Engineer: The target is a PTS EIIB type-2 domain-containing protein from Eubacteriales: MYKIMTICVNGVGTSIMAKKLVSNSISELGYNIKDIEIDETSFSKVETVSCDLLITTAGLGERIPDSVRSHIDVVTVVNMISGKEKMKEALKPYLEKAANDGLISKK

The starting antibody Fv has a heavy chain (HC) and a light chain (LC), each numbered sequentially: VH: EVQLVQSGAEVKKPGESLKISCRGSGYFAPADWLGWVRQMPGKGLEWMGIILFADSFIRYSPSFQGQVTISADKSINTAYLQWSSLKASDTAMYYCARWSLRAPRSKRPFDYWGQGTLVTVSS VL: DIQMTQSPSSLSASVGDRVTITCRASQSVGKFLNWYQQKPGKTPKLLIYAASNLQSGVPSRFSGSGSGTDFTLTISSLQPEDFATYYCQQYPSLPTHSFGQGTKVEIK

The predicted pose of the binder on its target:
Amino acid sequence: MYKIMTICVNGVGTSIMAKKLVSNSISELGYNIKDIEIDETSFSKVETVSCDLLITTAGLGERIPDSVRSHIDVVTVVNMISGKEKMKEALKPYLEKAANDGLISKK
Amino acid sequence: EVQLVQSGAEVKKPGESLKISCRGSGYFAPADWLGWVRQMPGKGLEWMGIILFADSFIRYSPSFQGQVTISADKSINTAYLQWSSLKASDTAMYYCARWSLRAPRSKRPFDYWGQGTLVTVSS
Amino acid sequence: DIQMTQSPSSLSASVGDRVTITCRASQSVGKFLNWYQQKPGKTPKLLIYAASNLQSGVPSRFSGSGSGTDFTLTISSLQPEDFATYYCQQYPSLPTHSFGQGTKVEIK
């Protein structure tokens, strides 16, 4: 499973909306959702996060430690719960990398 | 397959400017890291700095901060290493290299290296 | 900044010998350490990634071990093509992906 983690502000009340936005964006880019696990984490836990791709907002992205960026792909977006075309644009190069690595497949 | 192709050898004088290039051919993943490595004659490998093409993330080794400029043109999958004023001590082999952080789970080869660009700076 | 120290800086060995090279980091790097081989006039070649994983196409006589600050590259039975310089590299510490100073393996 290719593992994606999202970080929203405080991580409360938006996890279903963020997960749905990310899931729909991946599906519209033509990838199999069944290859991908999407979960939420909080910024307070970021130093111990274990995933392949971390999605967060630009403000929080600036605060992601270099120790995390050195071994986890990090992408920032303007809006975690709406803006599907912006989400697709941000995810595209990372999903292409994952597919080329054989971690996910086209549907 | 991925290949990194570097620009040709350079013979320069102190004080001259120089920009060398590293172009990805075949599949090039802009979400992977690309870095520059110096090897002075008879010496070890020195990491100079890195760039992530997918965003504007650039980091320099402290030893090279302010000494060189790393840049990229992602429309042609090309990274650059640039000096505004060369010194004789810049004489070295310069490599570009790419690797993936997800090595245990990747099915692609990791750690592609360019062939090197020899830079000679002498009076 | 993380300092990477290799030991020894050089060694002489015969074909068939077991060779051990060590790398120490000034602070923990977890398992994020690579080993490279470089022959004169050639580009470096990745042997071991993430401390102990053998890169595809690398002979099984090469192995890596360790975590945290202390790492070892072992060649179980040295072959003629193994005479080269070996480098460790840590990669979780930005802004640099520091290399060790290298270990030259020469014919006795």
């Amino acid at each position: 499973m290719y593992k994606i983690m999202t970080i929203c502000v405080n991580g409360v009340g938006t996890s279903i909306m963020a997960k749905k936005l990310v899931s729909n964006s991946i599906s519209e880019l033509g990838y199999n959702i069944k290859d991908i696990e999407i979960d939420e984490t909080s910024f307070s836990k970021v130093e111990t996060v274990s995933c392949d791709l971390l999605i967060t907002t630009a403000g929080l992205g600036e605060r992601i430690p270099d120790s995390v960026r050195s071994h986890i792909d990090v992408v920032t977006v303007v809006n975690m719960i709406s803006g599907k075309e912006k989400m697709k644009e941000a995810l595209k190069p990372y999903l292409e990398k994952a597919a080329n690595d054989g971690l996910i497949s086209k549907k | 397959e991925v290949q990194l192709v570097q620009s040709g050898a350079e013979v320069k004088k102190p004080g001259e400017s120089l920009k060398i290039s590293c172009r990805g051919s075949g599949y090039f993943a802009p979400a992977d890291w690309l870095g520059w490595v110096r090897q002075m004659p008879g010496k070890g490998l020195e990491w100079m700095g890195i760039i992530l093409f997918a965003d504007s993330f650039i980091r320099y080794s402290p030893s090279f901060q302010g000494q060189v400029t790393i840049s990229a043109d992602k429309s042609i999958n090309t990274a650059y290493l640039q000096w505004s004023s060369l010194k004789a001590s810049d004489t070295a082999m310069y490599y570009c290299a790419r690797w993936s952080l997800r090595a245990p789970r990747s099915k692609r080869p990791f750690d592609y290296w360019g062939q090197g660009t020899l830079v000679t700076v002498s009076s | 900044d993380i300092q990477m120290t290799q030991s020894p800086s050089s060694l002489s060995a015969s074909v068939g010998d077991r060779v051990t090279i060590t790398c120490r980091a000034s602070q923990s790097v977890g398992k994020f350490l690579n080993w490279y081989q470089q022959k004169p006039g050639k580009t470096p070649k990745l042997l071991i990634y993430a401390a102990s994983n053998l890169q595809s196409g690398v002979p099984s006589r090469f192995s890596g071990s360790g975590s945290g600050t202390d790492f070892t590259l072992t060649i179980s039975s040295l072959q003629p093509e193994d005479f080269a310089t070996y480098y460790c590299q840590q990669y979780p510490s930005l802004p640099t992906h520091s290399f060790g100073q290298g270990t030259k393996v020469e014919i006795k």

How does it sit?

Analyst: All structures and binding effects here are model predictions, so experiments might show something different. In CDR-H1, HC A31 rests against target P93, Y94 and K97. In CDR-H3, HC L101 lies on target S70 and H71, while arginines pair with target D52, D73 and D101. CDR-H2 reaches target D66, R69 and Y94. LC F32 touches target H71, and LC L94 touches target D66.

Engineer: The first candidate is R to Y at HC position 105, where arginine pairs with target D52 and hydrogen-bonds to the target M1 backbone. Does it bind more tightly or more loosely than the start, our template?

Analyst: More loosely, by prediction. No reliable pose emerges, but tyrosine cannot replace the charge facing target D52, which may explain the loss.

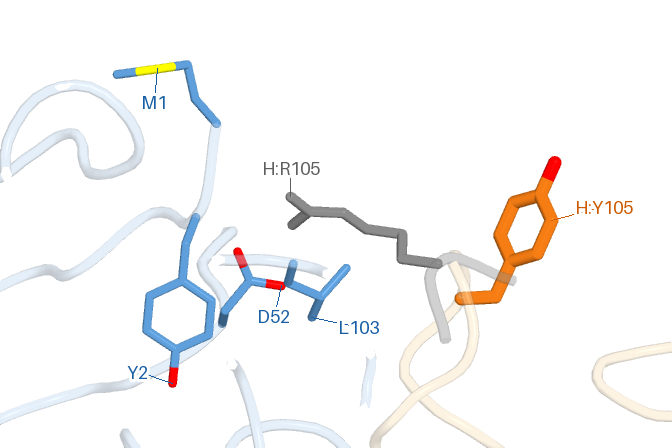
R to Y at HC position 105, overlaid on the template's pose, with the old side chain gray, the new one orange, and target residues including M1 and D52 blue. These views use one predicted model apiece and draw its polar contacts as dashes; a bond that most other predictions lack is treated as absent in the text.

Engineer: What is the expected affinity change for R to A at that same position, plus A to G at HC position 54, which rests on target Y94?

Analyst: A decrease, with the pose uncertain. Both mutations remove side-chain atoms that meet the target, so either could be responsible.

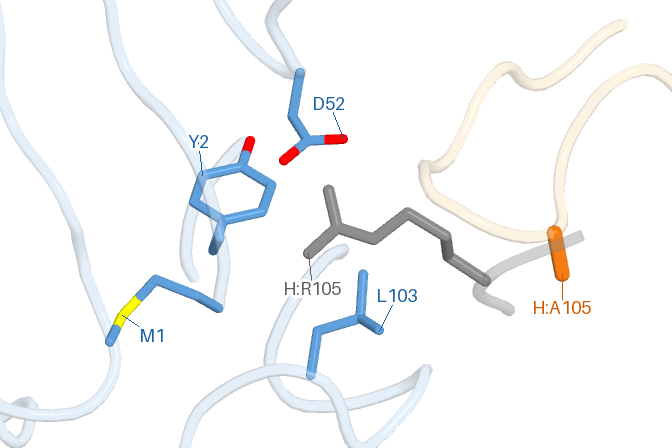
R to A at HC position 105, with target M1 and D52.

Engineer: HC R102 forms salt bridges with target D73 and D101 and lies against target D52 and K97. Is R to K at position 102 likely to harm binding?

Analyst: No, it is likely neutral, and the template stays. Lysine keeps only target D101 as a partner, while LC L94 gains contact with target S70. A positive charge near that aspartate may be enough here.

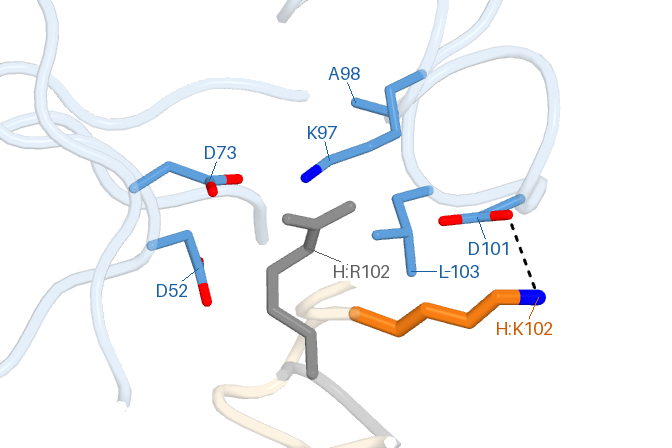
R to K at HC position 102, with target D52, D73, K97 and D101.

Engineer: What's the verdict on L to F at HC position 52, where leucine just grazes target Y94?

Analyst: Unfavorable, with weaker predicted binding. The larger ring may crowd CDR-H2, but there is no trustworthy pose to confirm that.

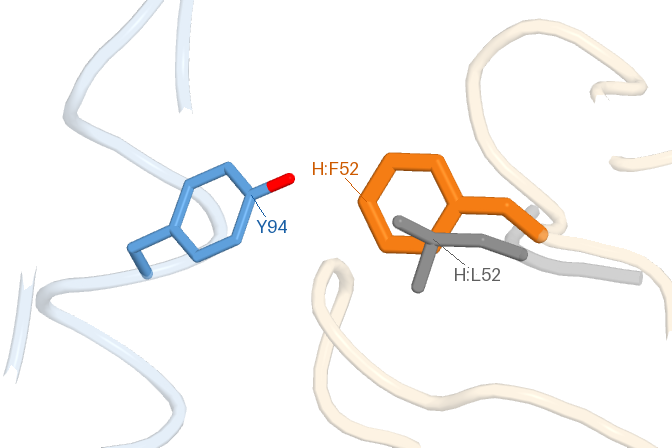
L to F at HC position 52, overlaid on the template's pose, with target Y94.

Engineer: HC R59 makes a salt bridge with target D66. Is R to F at position 59 worth pursuing?

Analyst: No, it is predicted to bind worse. Its placement is unclear, though a neutral ring presumably leaves that aspartate without its charged partner.

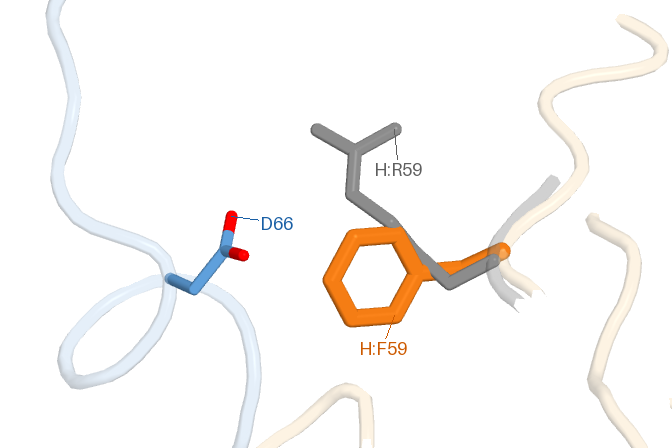
R to F at HC position 59, overlaid on the template's pose, with target D66.

Engineer: HC S100, in CDR-H3, has no stable target contact. Does S to R at position 100 tighten or loosen binding?

Analyst: It tightens predicted binding greatly, and this candidate becomes the template. Arginine lies along target K97, hydrogen-bonds to target N100 and forms a salt bridge with target D101. It also sits near the positive charge of target K97, which HC R102 no longer does. The contacts its longer reach allows probably outweigh that repulsion.

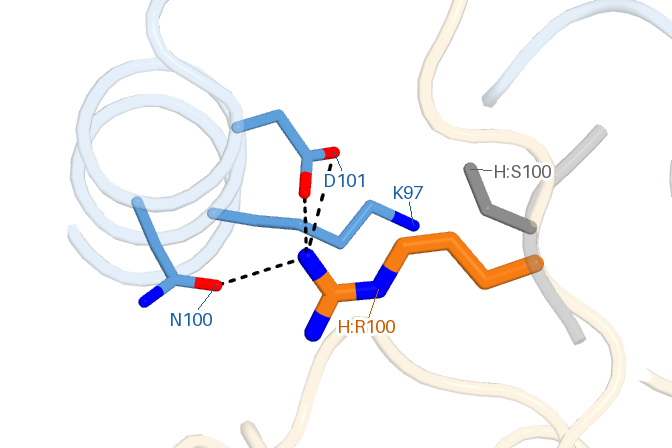
S to R at HC position 100, with target K97, N100 and D101.

Engineer: Take R to Y at HC position 59 with R to S at HC position 108. The former pairs with target D66, while the latter has no lasting contact in this template. What affinity change is expected?

Analyst: A large decrease, with no dependable pose. Losing the pairing with target D66 would fit the phenylalanine result, but the serine's share cannot be separated out.

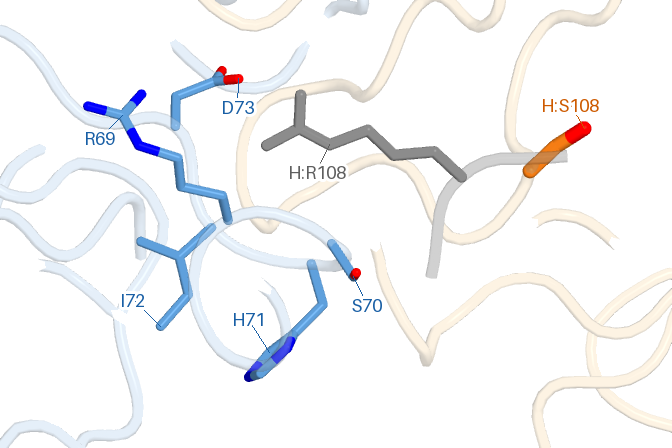
R to S at HC position 108, overlaid on the template's pose, with target R69 through D73.

Engineer: Neither HC P104 nor HC K107 holds a consistent target contact. Is P to M at position 104 with K to R at position 107 likely to be harmful?

Analyst: No, it is predicted to help, and both mutations enter the template. HC R107 settles against target H71, and HC M104 brushes target S50, D52 and H71. HC R102 regains a salt bridge with target D101 and LC L94 meets target S70, though HC R105 loses its bridge to target D52. The new arginine contact or a loop freed of proline could explain the gain, and neither is tested alone.

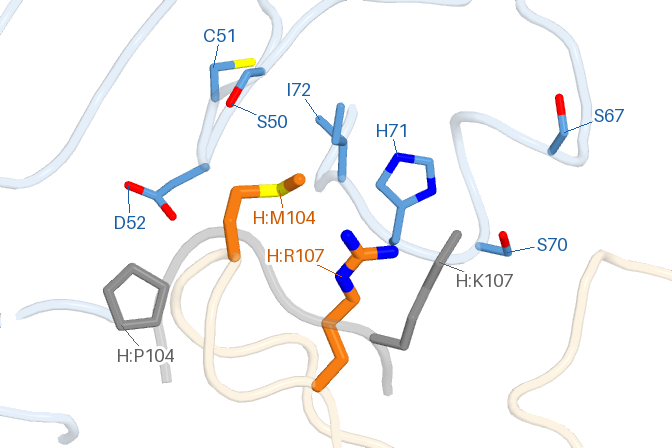
P to M at HC position 104 and K to R at HC position 107, with target S50, D52 and H71.

Engineer: What's the verdict on A to R at HC position 103, where alanine touches the target's L103?

Analyst: Favorable: computed binding improves, and this is the new template. Arginine lies against target C51 and D52 and forms a salt bridge with the aspartate. It plausibly supplies the charge partner that HC R105 no longer provides.

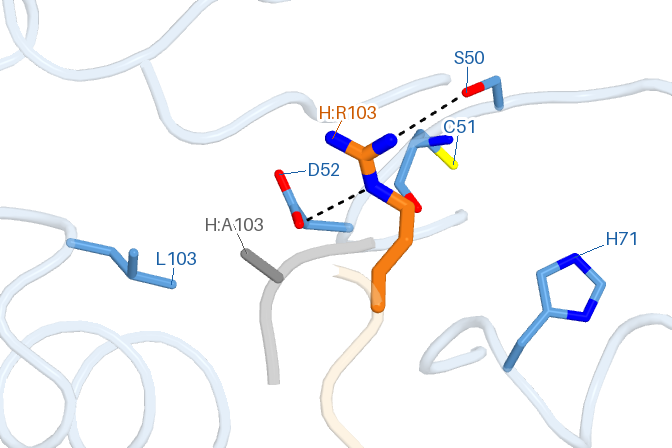
A to R at HC position 103, with target C51, D52 and L103.

Engineer: In CDR-H1, HC P30 sits against target P93. Is P to K at position 30 worth pursuing?

Analyst: No, its modelled binding is far worse. Lysine only skims target P93. Proline probably offers both a compact nonpolar contact and a restrained backbone, which a flexible, charged residue cannot match.

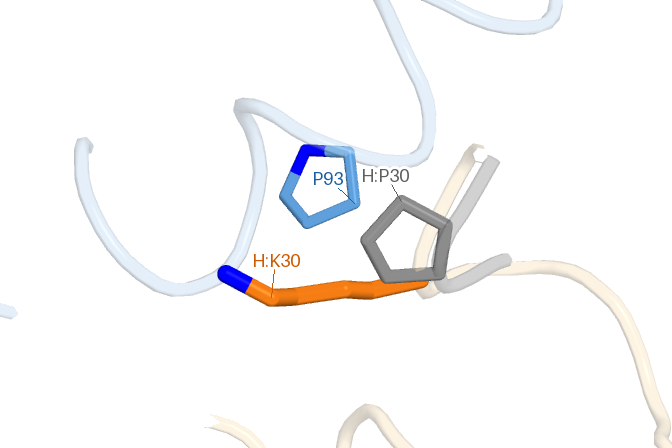
P to K at HC position 30, with target P93.

Engineer: Consider Y to Q at HC position 27 with L to N at HC position 101. The tyrosine touches target N100. The leucine covers target S70 through D73, and its backbone hydrogen-bonds to target K97. Tighter or looser?

Analyst: Much looser, in the prediction. HC Q27 still touches target N100 and adds a backbone hydrogen bond. HC N101 keeps target H71 and hydrogen-bonds to target D73, but gives up leucine's other contacts. Elsewhere, HC A29 meets target K97, the backbones of HC R103 and target H71 bond, and LC L94 loses packing against target S70. The new hydrogen bonds seem not to repay the lost packing, although either mutation could contribute.

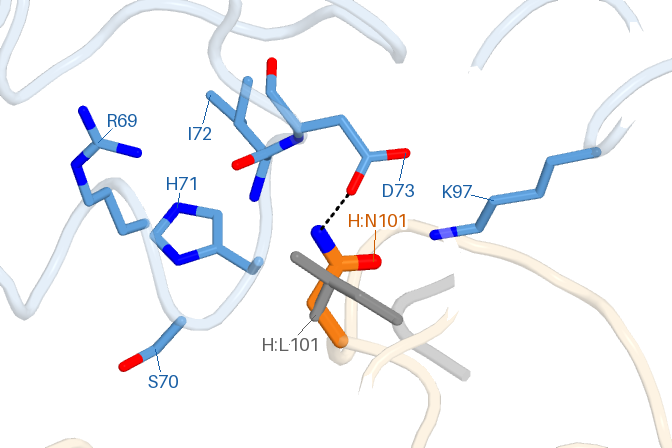
L to N at HC position 101, with target S70 through D73 and K97.

Engineer: What affinity change is expected from R to F at HC position 103, given arginine's contact with target C51 and its bridge to target D52?

Analyst: A decrease. The ring rests on target D101 and L103 instead. HC Y27 picks up target K97, while LC L94 loses packing against target S70. Arginine beats both alanine and phenylalanine here, suggesting that charge matters more than bulk.

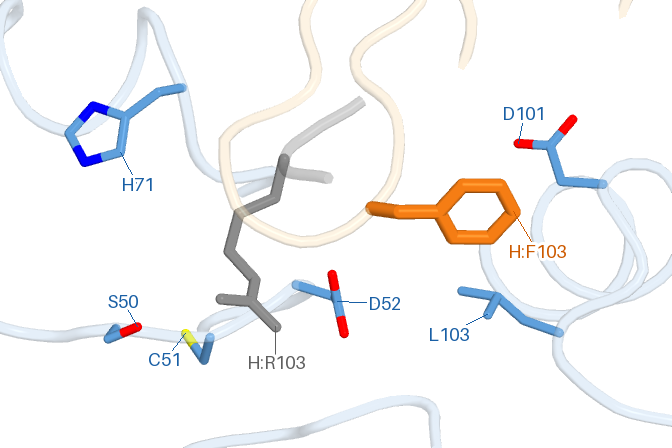
R to F at HC position 103, with target C51, D52, D101 and L103.

Engineer: HC L52 grazes target Y94, and HC F57 leans on target R69. Is L to I at position 52 with F to Y at position 57 likely to hurt?

Analyst: Yes, it is predicted to hurt greatly. Both contacts survive, the tyrosine adds a hydrogen bond to target D66, and HC W33 meets target R69. However, HC R103 loses its packing and salt bridge with target D52, and LC L94 loses its backbone hydrogen bond to target S70. Together, these conservative mutations may shift the fit at the expense of distant contacts.

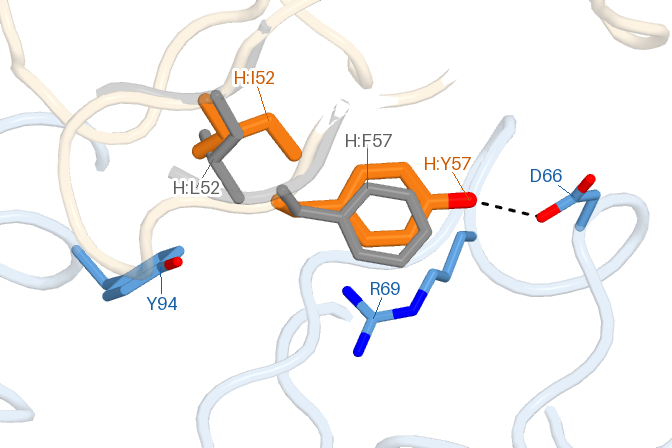
L to I at HC position 52 and F to Y at HC position 57, with target D66, R69 and Y94.

Engineer: What's the verdict on D to P at HC position 55, where aspartate scarcely reaches target V74?

Analyst: Strongly unfavorable, with much weaker predicted binding. Proline lightly touches target Y94, HC A54 trades its packing on that ring for a backbone hydrogen bond, and HC L101 loses its backbone bond to target K97. Proline may be forcing CDR-H2 into a less suitable shape.

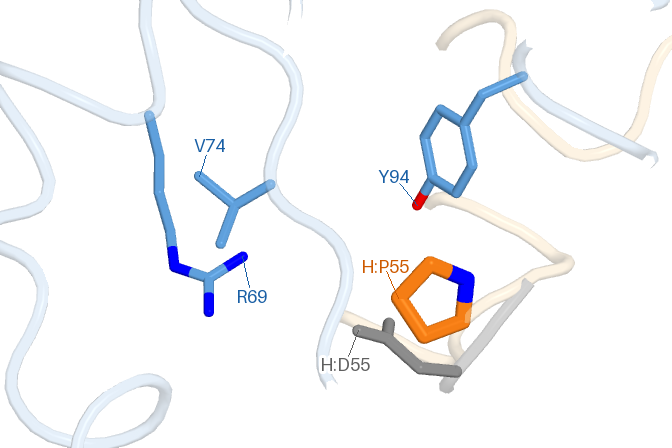
D to P at HC position 55, with target V74 and Y94.

Engineer: HC A31 nestles among target P93, Y94 and K97, with a backbone bond to the lysine. HC R100 engages target K97, N100 and D101. Is A to L at position 31 with R to T at position 100 worth pursuing?

Analyst: No, it is expected to bind far worse, and its pose is unresolved. Threonine lacks arginine's reach and charge, and leucine may overfill alanine's space, but the effects cannot be told apart.

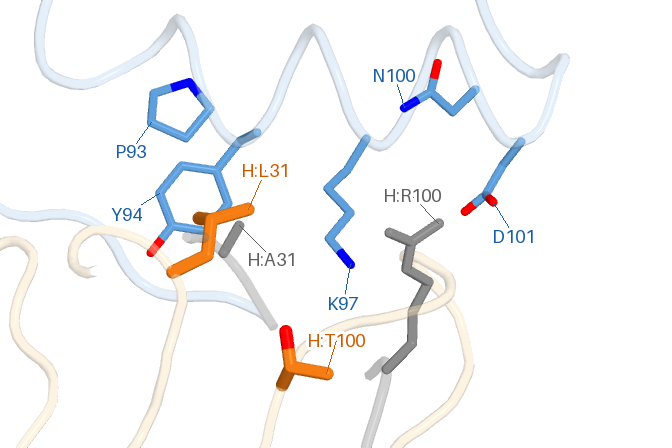
A to L at HC position 31 and R to T at HC position 100, with target P93, Y94, K97, N100 and D101.

Engineer: Which design is best overall?

Analyst: The template carrying S to R at position 100, A to R at position 103, P to M at position 104 and K to R at position 107, all in HC. Its interface is confidently modelled, and it is predicted to bind far better than the start: VH: EVQLVQSGAEVKKPGESLKISCRGSGYFAPADWLGWVRQMPGKGLEWMGIILFADSFIRYSPSFQGQVTISADKSINTAYLQWSSLKASDTAMYYCARWRLRRMRSRRPFDYWGQGTLVTVSS VL: DIQMTQSPSSLSASVGDRVTITCRASQSVGKFLNWYQQKPGKTPKLLIYAASNLQSGVPSRFSGSGSGTDFTLTISSLQPEDFATYYCQQYPSLPTHSFGQGTKVEIK

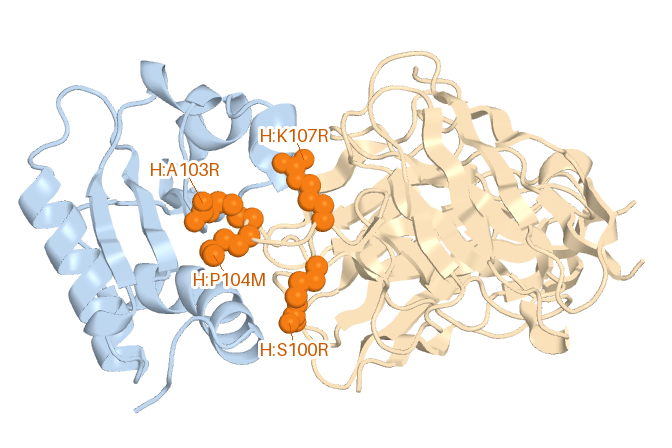
The whole final complex, with the target pale blue, the binder pale orange and side chains that differ from the start as orange spheres.

Engineer: What does this target want from a binder?

Analyst: The predictions favor long, positive side chains facing its aspartates: HC R100 at target D101, HC R103 at target D52 and HC R59 at target D66. Arginine and lysine serve about equally at HC position 102, and HC M104 and R107 are favored as a pair near target H71.

They also favor close nonpolar packing, with HC P30 on target P93. Small HC A31 beside target Y94 and hydrophobic HC L101 across target S70 through D73 look worth keeping, though that evidence comes from paired mutations. They argue against aromatic replacements for the arginines at HC positions 59, 103 and 105, and against disturbing CDR-H2 with phenylalanine at 52, proline at 55, or isoleucine at 52 combined with tyrosine at 57.